# Side-chain substitutions in a minibinder against a Barstar family protein

A glycine, the one residue with no side chain, sits in a short loop at the binding site and offers a partner only its backbone. Helices on either side present a mixture of charged and hydrophobic groups. This surface belongs to the target, a Barstar family protein from a Bdellovibrionales bacterium. All structures and binding effects described here are computed, and none has been checked by experiment.

Target sequence: MKKKYQLEGGKIQSLEDFFSVFGEMVNGTGGYFGKDLDSFDDCLFGGYGLDGTSEIEWKNHKESAKKLGYQELASWCRNRIKSGDYLDLDGLDSLNQTLENAEKRVGPTLFDKIVETINSVDERSKGKHKITLVMS

Starting binder sequence: NSDLRKLIRIVKFFLKRVDDEDQKNVLEKILEELEEMEERGEDSEEIQKLARIVRIMIRAYYAEDYPDDESN

Backbone model:
């Protein structure tokens, strides 16, 4: 049975807001669905409220996309490099490339990265988890 | 790409960003050592040692020059 959710894109002004709003959408006030992109991705694979097949309507998605742009992506890269946890040379090299691209405003934004993360779950989980995003 | 080439790219990337003269001098010496290994043979233990030093310098740079973009 497919569950339907509404993500309040108008409340998303930063990456931190995204996790708060998404967590509340899935699990209610104060609900957890990750605190960074890595734990968010882990949550998409089940056990935190979005098991099986779900549909998420991303309301006011254009506002979210504007806020989660290249500047937010660059900040995410710098913060990830600054924390330094579990980064090997491959990870650091990749983050440098992503950071440079974000600063030049080339390629995907942070919004695009989040959308790709959600959309790829079906394939990466071999159909165990499917999330359909509806942009509104 | 080998770890040596990756570390050379990382050091060169960081050198473009650092403005502190002491940090630049250290990174330039590291880059010279890495480039010599490229010509004369890799030393995996030395590469790992230099990578740890570079990571510490990079973390310090971002902690100092980019505290939190949202606070600006």
């Amino acid at each position: 049975m497919k569950k339907k959710y509404q993500l309040e894109g108008g409340k998303i002004q930063s990456l931190e807001d995204f996790f708060s709003v998404f967590g509340e959408m899935v699990n209610g006030t104060g609900g957890y669905f990750g605190k960074d992109l890595d734990s968010f991705d882990d949550c998409l694979f089940g056990g935190y409220g979005l098991d099986g097949t779900s549909e998420i309507e991303w309301k006011n998605h254009k506002e979210s996309a504007k806020k989660l742009g290249y500047q937010e992506l660059a900040s995410w890269c710098r913060n990830r490099i600054k924390s330094g946890d579990y980064l090997d040379l491959d990870g650091l090299d990749s983050l440098n490339q992503t950071l440079e691209n974000a600063e030049k405003r080339v390629g995907p934004t942070l919004f695009d990265k989040i959308v790709e993360t959600i959309n790829s779950v079906d394939e990466r989980s071999k159909g165990k988890h499917k999330i359909t995003l509806v942009m509104s | 790409n080998s770890d040596l080439r990756k570390l050379i790219r990382i050091v060169k990337f960081f050198l473009k960003r650092v403005d502190d003269e002491d940090q630049k001098n250290v990174l330039e010496k590291i880059l010279e050592e890495l480039e010599e290994m490229e010509e004369r043979g890799e030393d995996s233990e030395e590469i790992q040692k230099l990578a740890r030093i570079v990571r510490i310098m990079i973390r310090a740079y971002y902690a100092e020059d980019y505290p939190d973009d949202e606070s600006n």

The binder has 72 residues, and every target residue discussed is numbered 75 or higher. The binder's first helix runs along the target from Leu89 to Glu103, with salt bridges from Lys6 to Asp90, Arg9 to Asp93 and Arg17 to Glu103. Its third helix and the following loop cover the stretch from Ser75 to Leu87, including the glycine, Gly84.

Each trial is compared with the parent sequence, the best design up to that point.

## Trial 1: Phe13 to Leu and Arg59 to Tyr

With Leu replacing Phe13 and Tyr replacing Arg59, the modelled interaction gets weaker. In the first helix, Phe13 rests against the target's Asn96 and Glu100, whereas Leu reaches only Asn96. In the third, Tyr59 leans on Lys82 and gives up arginine's hydrogen bond to the Gly84 backbone. Nearby Arg55 loses its own bond to Gly84 and its packing against Leu87, while Arg17 gains contact with Leu99. Either substitution could be responsible, and the parent sequence stays.

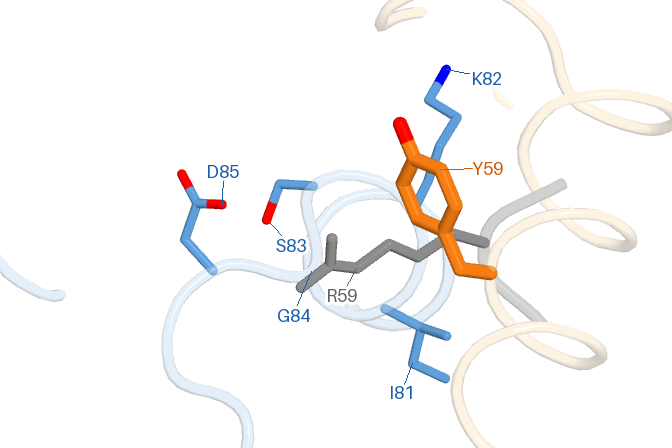
Arg59 to Tyr near the target's Lys82 and Gly84, with the old side chain in gray, the new one in orange and target residues in blue. Throughout, dashed lines are the polar contacts of just the one model drawn; some don't hold up in repeat predictions, and the text doesn't count them.

## Trial 2: Asp3 to Met and Phe13 to Thr

Changing Asp3 to Met and Phe13 to Thr is predicted to weaken binding. Met3 lies against the target's Leu89 just as Asp3 does, but the small Thr13 keeps only Asn96 and lets go of Glu100. Arg17 and Ala51 pick up contacts with Leu99 and Leu89 respectively, and Asp69 loses its hydrogen bond to Ser75. Reduced coverage at position 13 is a plausible cause, though the pairing leaves it unproven. Neither substitution is kept.

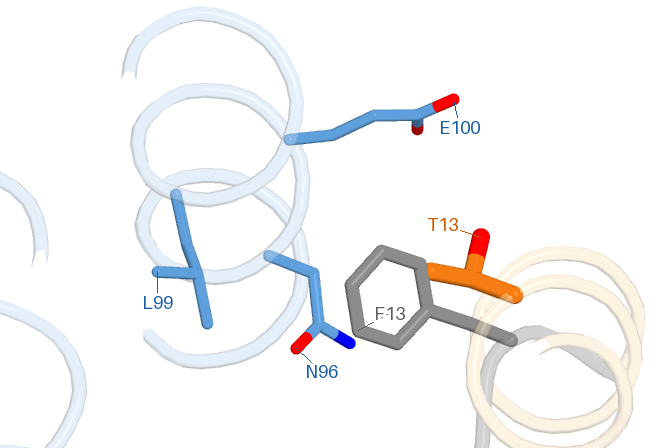
Phe13 to Thr, with the target's Asn96, Leu99 and Glu100.

## Trial 3: Arg17 to Lys and Tyr66 to Ile

Arg17 to Lys, combined with Tyr66 to Ile, makes the modelled interaction much weaker. Lys17 preserves the positive charge and the salt bridge to Glu103. The visible damage is in the binder's loop, where Tyr66 lies against Arg78 and forms a backbone hydrogen bond to Lys82, while Ile66 holds no lasting contact. Asp69 also leaves Ser75, and Arg55 stops packing against Leu87. This suggests a loosened loop, although Lys17 cannot be cleared. The pair is discarded.

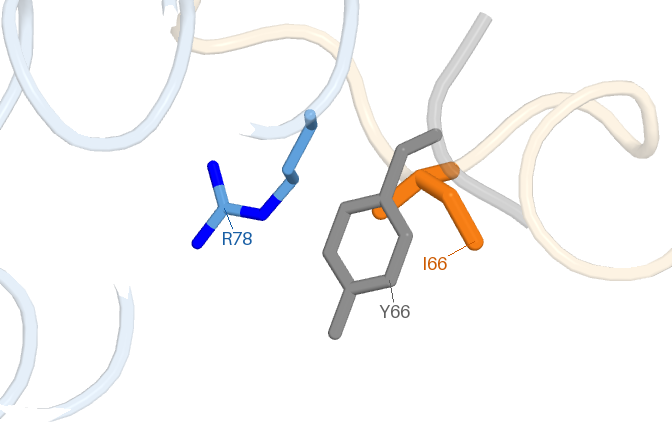
Tyr66 to Ile beside the target's Arg78.

## Trial 4: Arg9 to Tyr

Substituting Tyr for Arg9 is predicted to weaken binding greatly. Arginine pairs with the target's Asp93, but the uncharged tyrosine cannot form that salt bridge and finds no steady alternative. Arg55 also loses its Gly84 hydrogen bond and Leu87 packing, and a new salt bridge from Arg59 to Asp85 does not make up the difference. Positive charge opposite Asp93 appears valuable, and Arg9 stays.

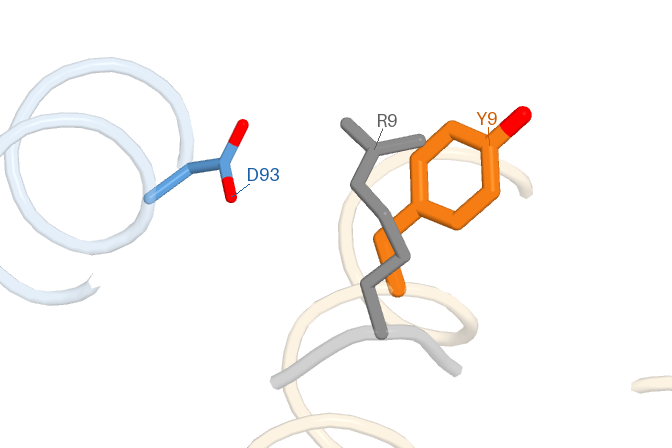
Arg9 to Tyr opposite the target's Asp93.

## Trial 5: Phe13 to Leu

The modelled interaction gets weaker when Phe13 to Leu is made alone. Leu again touches Asn96 but not Glu100, and no other contacts change. This substitution is therefore enough to cause a loss without its partner from trial 1. A flat ring probably spans these neighboring helical turns better than a shorter, branched chain, so the parent sequence retains Phe13.

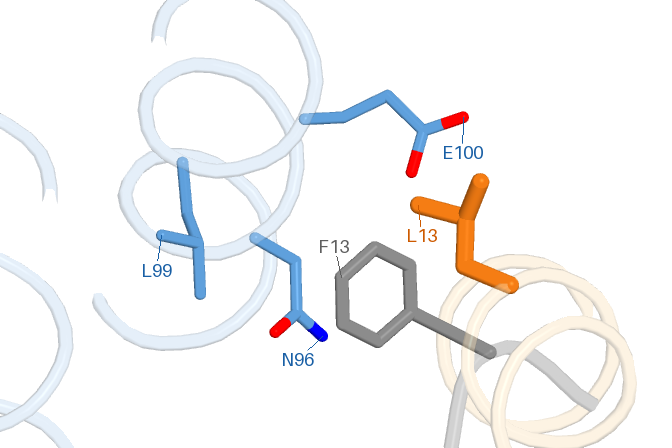
Phe13 to Leu, with the target's Asn96, Leu99 and Glu100.

## Trial 6: Phe13 to Trp

Enlarging Phe13 to Trp is predicted to weaken binding. Tryptophan hydrogen-bonds to the Asn96 backbone and settles against Asn96 and Leu99, but leaves Glu100. Leu, Thr and Trp all share that loss, which suggests that fit across Asn96 and Glu100 matters more than bulk or an added hydrogen bond. Trp is not adopted.

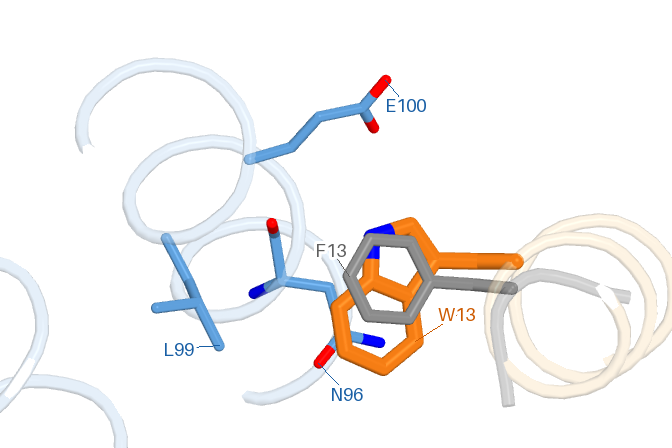
Phe13 to Trp, with the target's Asn96, Leu99 and Glu100.

## Trial 7: Ile10 to Pro

Proline in place of Ile10 makes the modelled interaction far weaker. Isoleucine nestles against the target's Leu92 and Asp93. With proline, the binder cannot be placed reliably, so there are no new contacts to interpret. Proline lacks the backbone hydrogen that a helix needs for its internal bonds, and it may distort the first helix in the middle of its binding face. Ile10 remains.

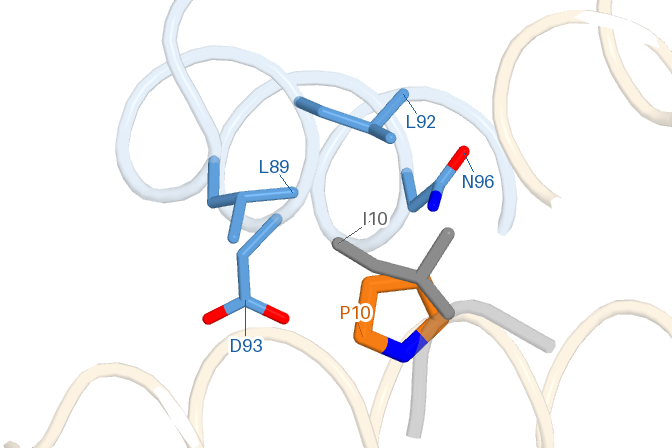
Ile10 to Pro, with the target's Leu89, Leu92, Asp93 and Asn96.

## Trial 8: Arg17 to Phe and Arg59 to His

Together, Arg17 to Phe and Arg59 to His are predicted to weaken binding sharply. The parent sequence uses these arginines to reach Glu103 and the Gly84 backbone, and the variant has no trustworthy bound arrangement. Phenylalanine cannot form a salt bridge, and histidine is shorter than arginine and usually neutral. Both helices may lose an anchor, but the effects cannot be separated. The pair is dropped.

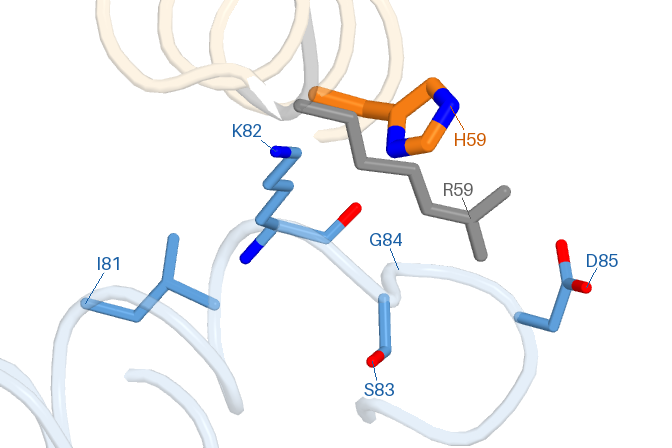
Arg59 to His beside the target's stretch from Ile81 to Asp85.

## Trial 9: Ile10 to Leu and Ala63 to Glu

The combination of Ile10 to Leu and Ala63 to Glu gives a weaker modelled interaction. Leu10 keeps Leu92 but trades Asp93 for Asn96. Glu63 touches Lys82 as alanine does, without forming the salt bridge their charges might suggest. Lys6 and Leu7 gain contacts with Asp93 and Leu89 respectively, while Asp3 comes close to the similarly charged Asp90. These mixed changes give no clear explanation, and the parent sequence is unchanged.

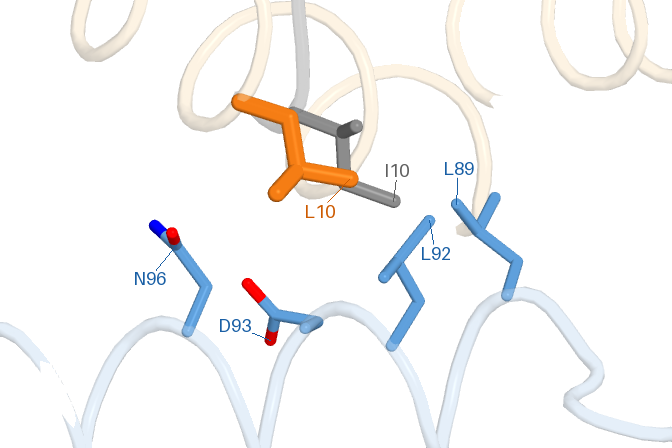
Ile10 to Leu, with the target's Leu89, Leu92, Asp93 and Asn96.

## Trial 10: Arg55 to Ile

Replacing Arg55 with Ile is predicted to strengthen binding. In the third helix, arginine lies against Leu87 and hydrogen-bonds to the backbone of Gly84 and Leu87. Isoleucine only grazes Leu87 and Leu92, so its own contacts hardly explain the gain. However, Arg59 acquires a hydrogen bond to the Ile81 backbone. A compact hydrophobic group may suit the nearby leucines while giving Arg59 room to settle. Ile55 joins the parent sequence.

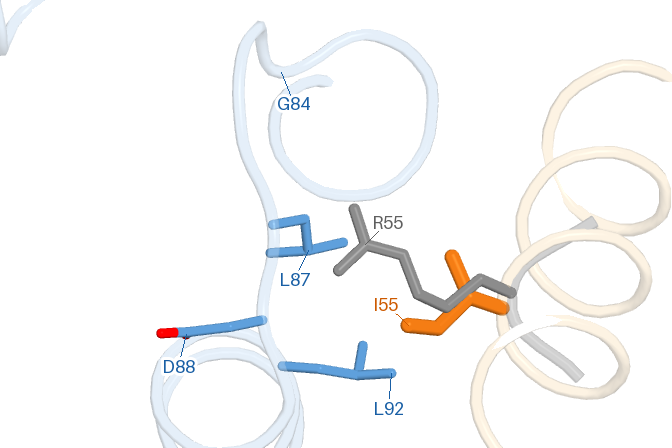
Arg55 to Ile, with the target's Gly84, Leu87, Asp88 and Leu92.

## Trial 11: Glu33 to Ile and Ser71 to Asn

Glu33 to Ile with Ser71 to Asn leaves predicted binding about the same. Position 33, in the second helix, has no persistent target contact with either residue. Near the binder's end, Ser71 hydrogen-bonds to Ser83, whereas Asn71 just brushes Asn79. That peripheral bond seems to contribute little, and neither substitution is carried forward.

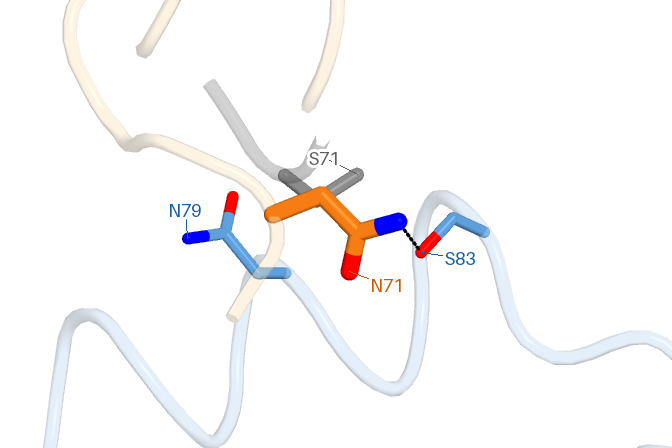
Ser71 to Asn near the target's Asn79 and Ser83.

## Trial 12: Tyr62 to Arg

When Tyr62 becomes Arg, the modelled interaction gets much weaker. The tyrosine, in the third helix, fits against Arg78, Ile81 and Lys82. Arginine keeps none of these contacts, and the binder shifts on the target. Phe14 now meets Ile81 and Leu92, but Arg59 loses its Ile81 hydrogen bond and Lys82 contact, and Tyr66 loses its backbone bond to Lys82. The ring probably suits Ile81 and the hydrocarbon stems of Arg78 and Lys82, whose charged tips would repel another arginine. Tyr62 stays.

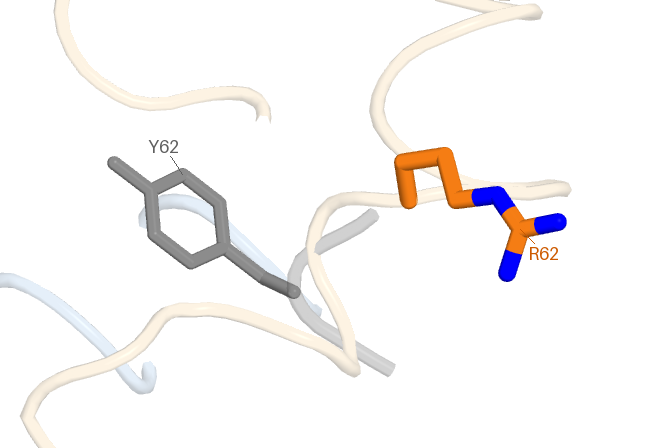
Tyr62 to Arg, with the old binder laid onto the new pose and no target residue near enough to draw.

## Trial 13: Ile58 to Thr and Arg59 to Lys

Making Ile58 to Thr and Arg59 to Lys together is predicted to strengthen binding. Ile58 only skims Ile81 and Leu92, while the smaller threonine sits against both. Lys59 keeps the hydrogen bonds to the Ile81 and Gly84 backbone and the contact with Leu87, though not that with Lys82. Ile55 now rests on Leu87 and Asp88, while Asp3 approaches the like charge of Asp90. Slimmer side chains may let the third helix seat more closely, but neither can be credited alone. Both enter the parent sequence.

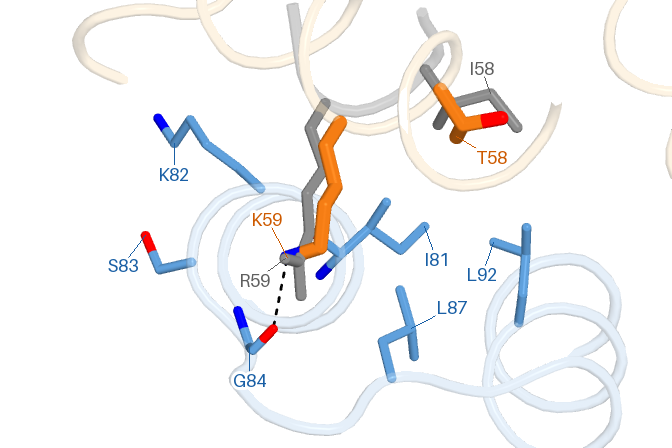
Ile58 to Thr and Arg59 to Lys, with target residues including Ile81, Gly84, Leu87 and Leu92.

## Trial 14: Lys24 to Arg

The modelled interaction is essentially unchanged by Lys24 to Arg. This second-helix position keeps its charge, and neither side chain engages the target consistently. A salt bridge appears between Lys16 and Glu100 without evident benefit, so Lys24 is retained.

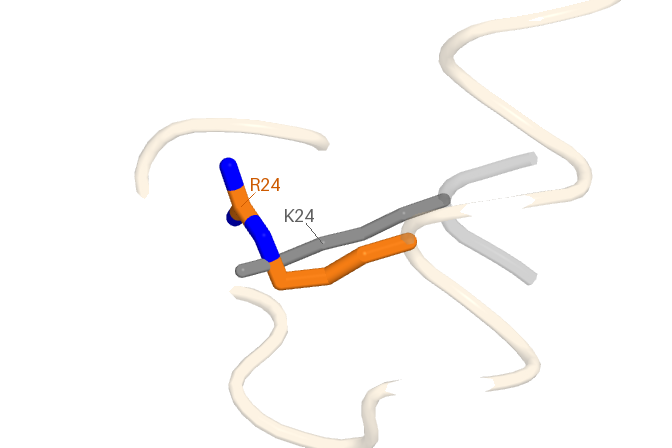
Lys24 to Arg, with no target residue close enough to be shown.

## Trial 15: Tyr66 to Glu

Exchanging Tyr66 for Glu has little effect on predicted binding. Glutamate gives up the Arg78 contact and the backbone hydrogen bond to Lys82, but forms a salt bridge with Lys82, which Lys59 also touches again. Charge pairing apparently compensates for the ring, something the isoleucine of trial 3 cannot offer. With no clear gain, Tyr66 remains.

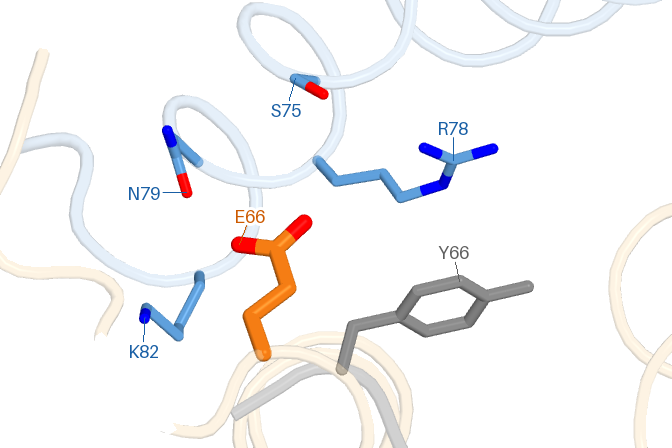
Tyr66 to Glu, with the target's Ser75, Arg78, Asn79 and Lys82.

## Trial 16: Ala51 to Asn and Ala63 to Arg

Ala51 to Asn plus Ala63 to Arg is predicted to weaken binding. Both third-helix positions keep their partners, Leu89 and Lys82 respectively. Arg63 even adds a hydrogen bond to the Lys82 backbone, and Asp3 moves away from Asp90, so the contacts do not account for the loss. A polar amide beside leucine, or a positive charge beside lysine, could be the cost. Both alanines stay.

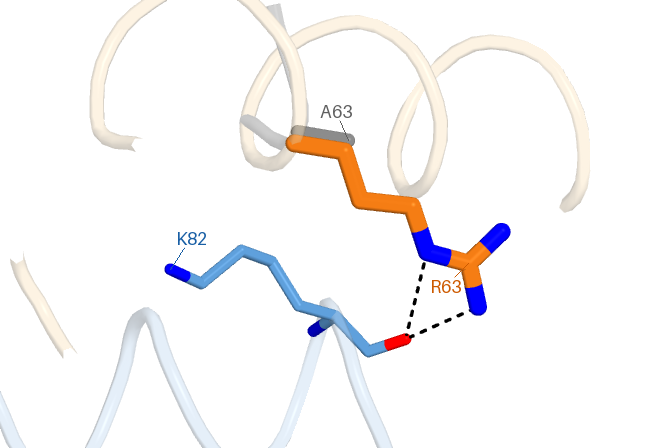
Ala63 to Arg beside the target's Lys82.

## The resulting design

The best design comes from trial 13 and carries Arg55 to Ile, Ile58 to Thr and Arg59 to Lys. Its interface is modelled with confidence, and it is predicted to bind much more strongly than the starting binder.

Final binder sequence: NSDLRKLIRIVKFFLKRVDDEDQKNVLEKILEELEEMEERGEDSEEIQKLARIVIIMTKAYYAEDYPDDESN

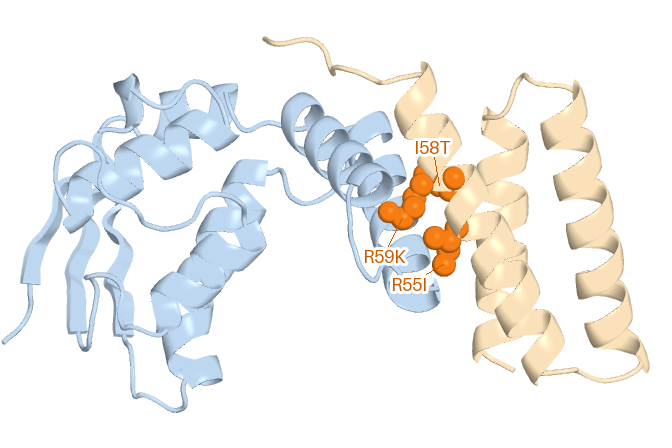
The final complex, with the target in pale blue, the binder in pale orange and the side chains that differ from the start as orange spheres.

## What this target wants from a binder

Along the target's acidic helix, the predictions favor positive side chains, most clearly Arg9 opposite Asp93. Lys6 and Arg17 also form salt bridges, though neither is tested alone. Between them, the models favor Ile10 against Leu89, Leu92 and Asp93, and Phe13 across Asn96 and Glu100.

Around the glycine loop, they favor compact residues, Ile55 and Thr58, beside the target's hydrophobic groups, with a long hydrogen-bond donor such as Lys59 reaching the Ile81 and Gly84 backbone. Tyr62 appears to anchor the patch formed by Arg78, Ile81 and Lys82, while position 66 accepts either tyrosine or glutamate.

The predictions argue against proline in the first helix, loss of the charge at position 9, arginine at 62, and either leucine or tryptophan at 13. Larger charged residues at 63 also fare worse, though only in paired trials. An added hydrogen bond or salt bridge does not by itself promise stronger predicted binding, and substitutions away from the interface show no benefit.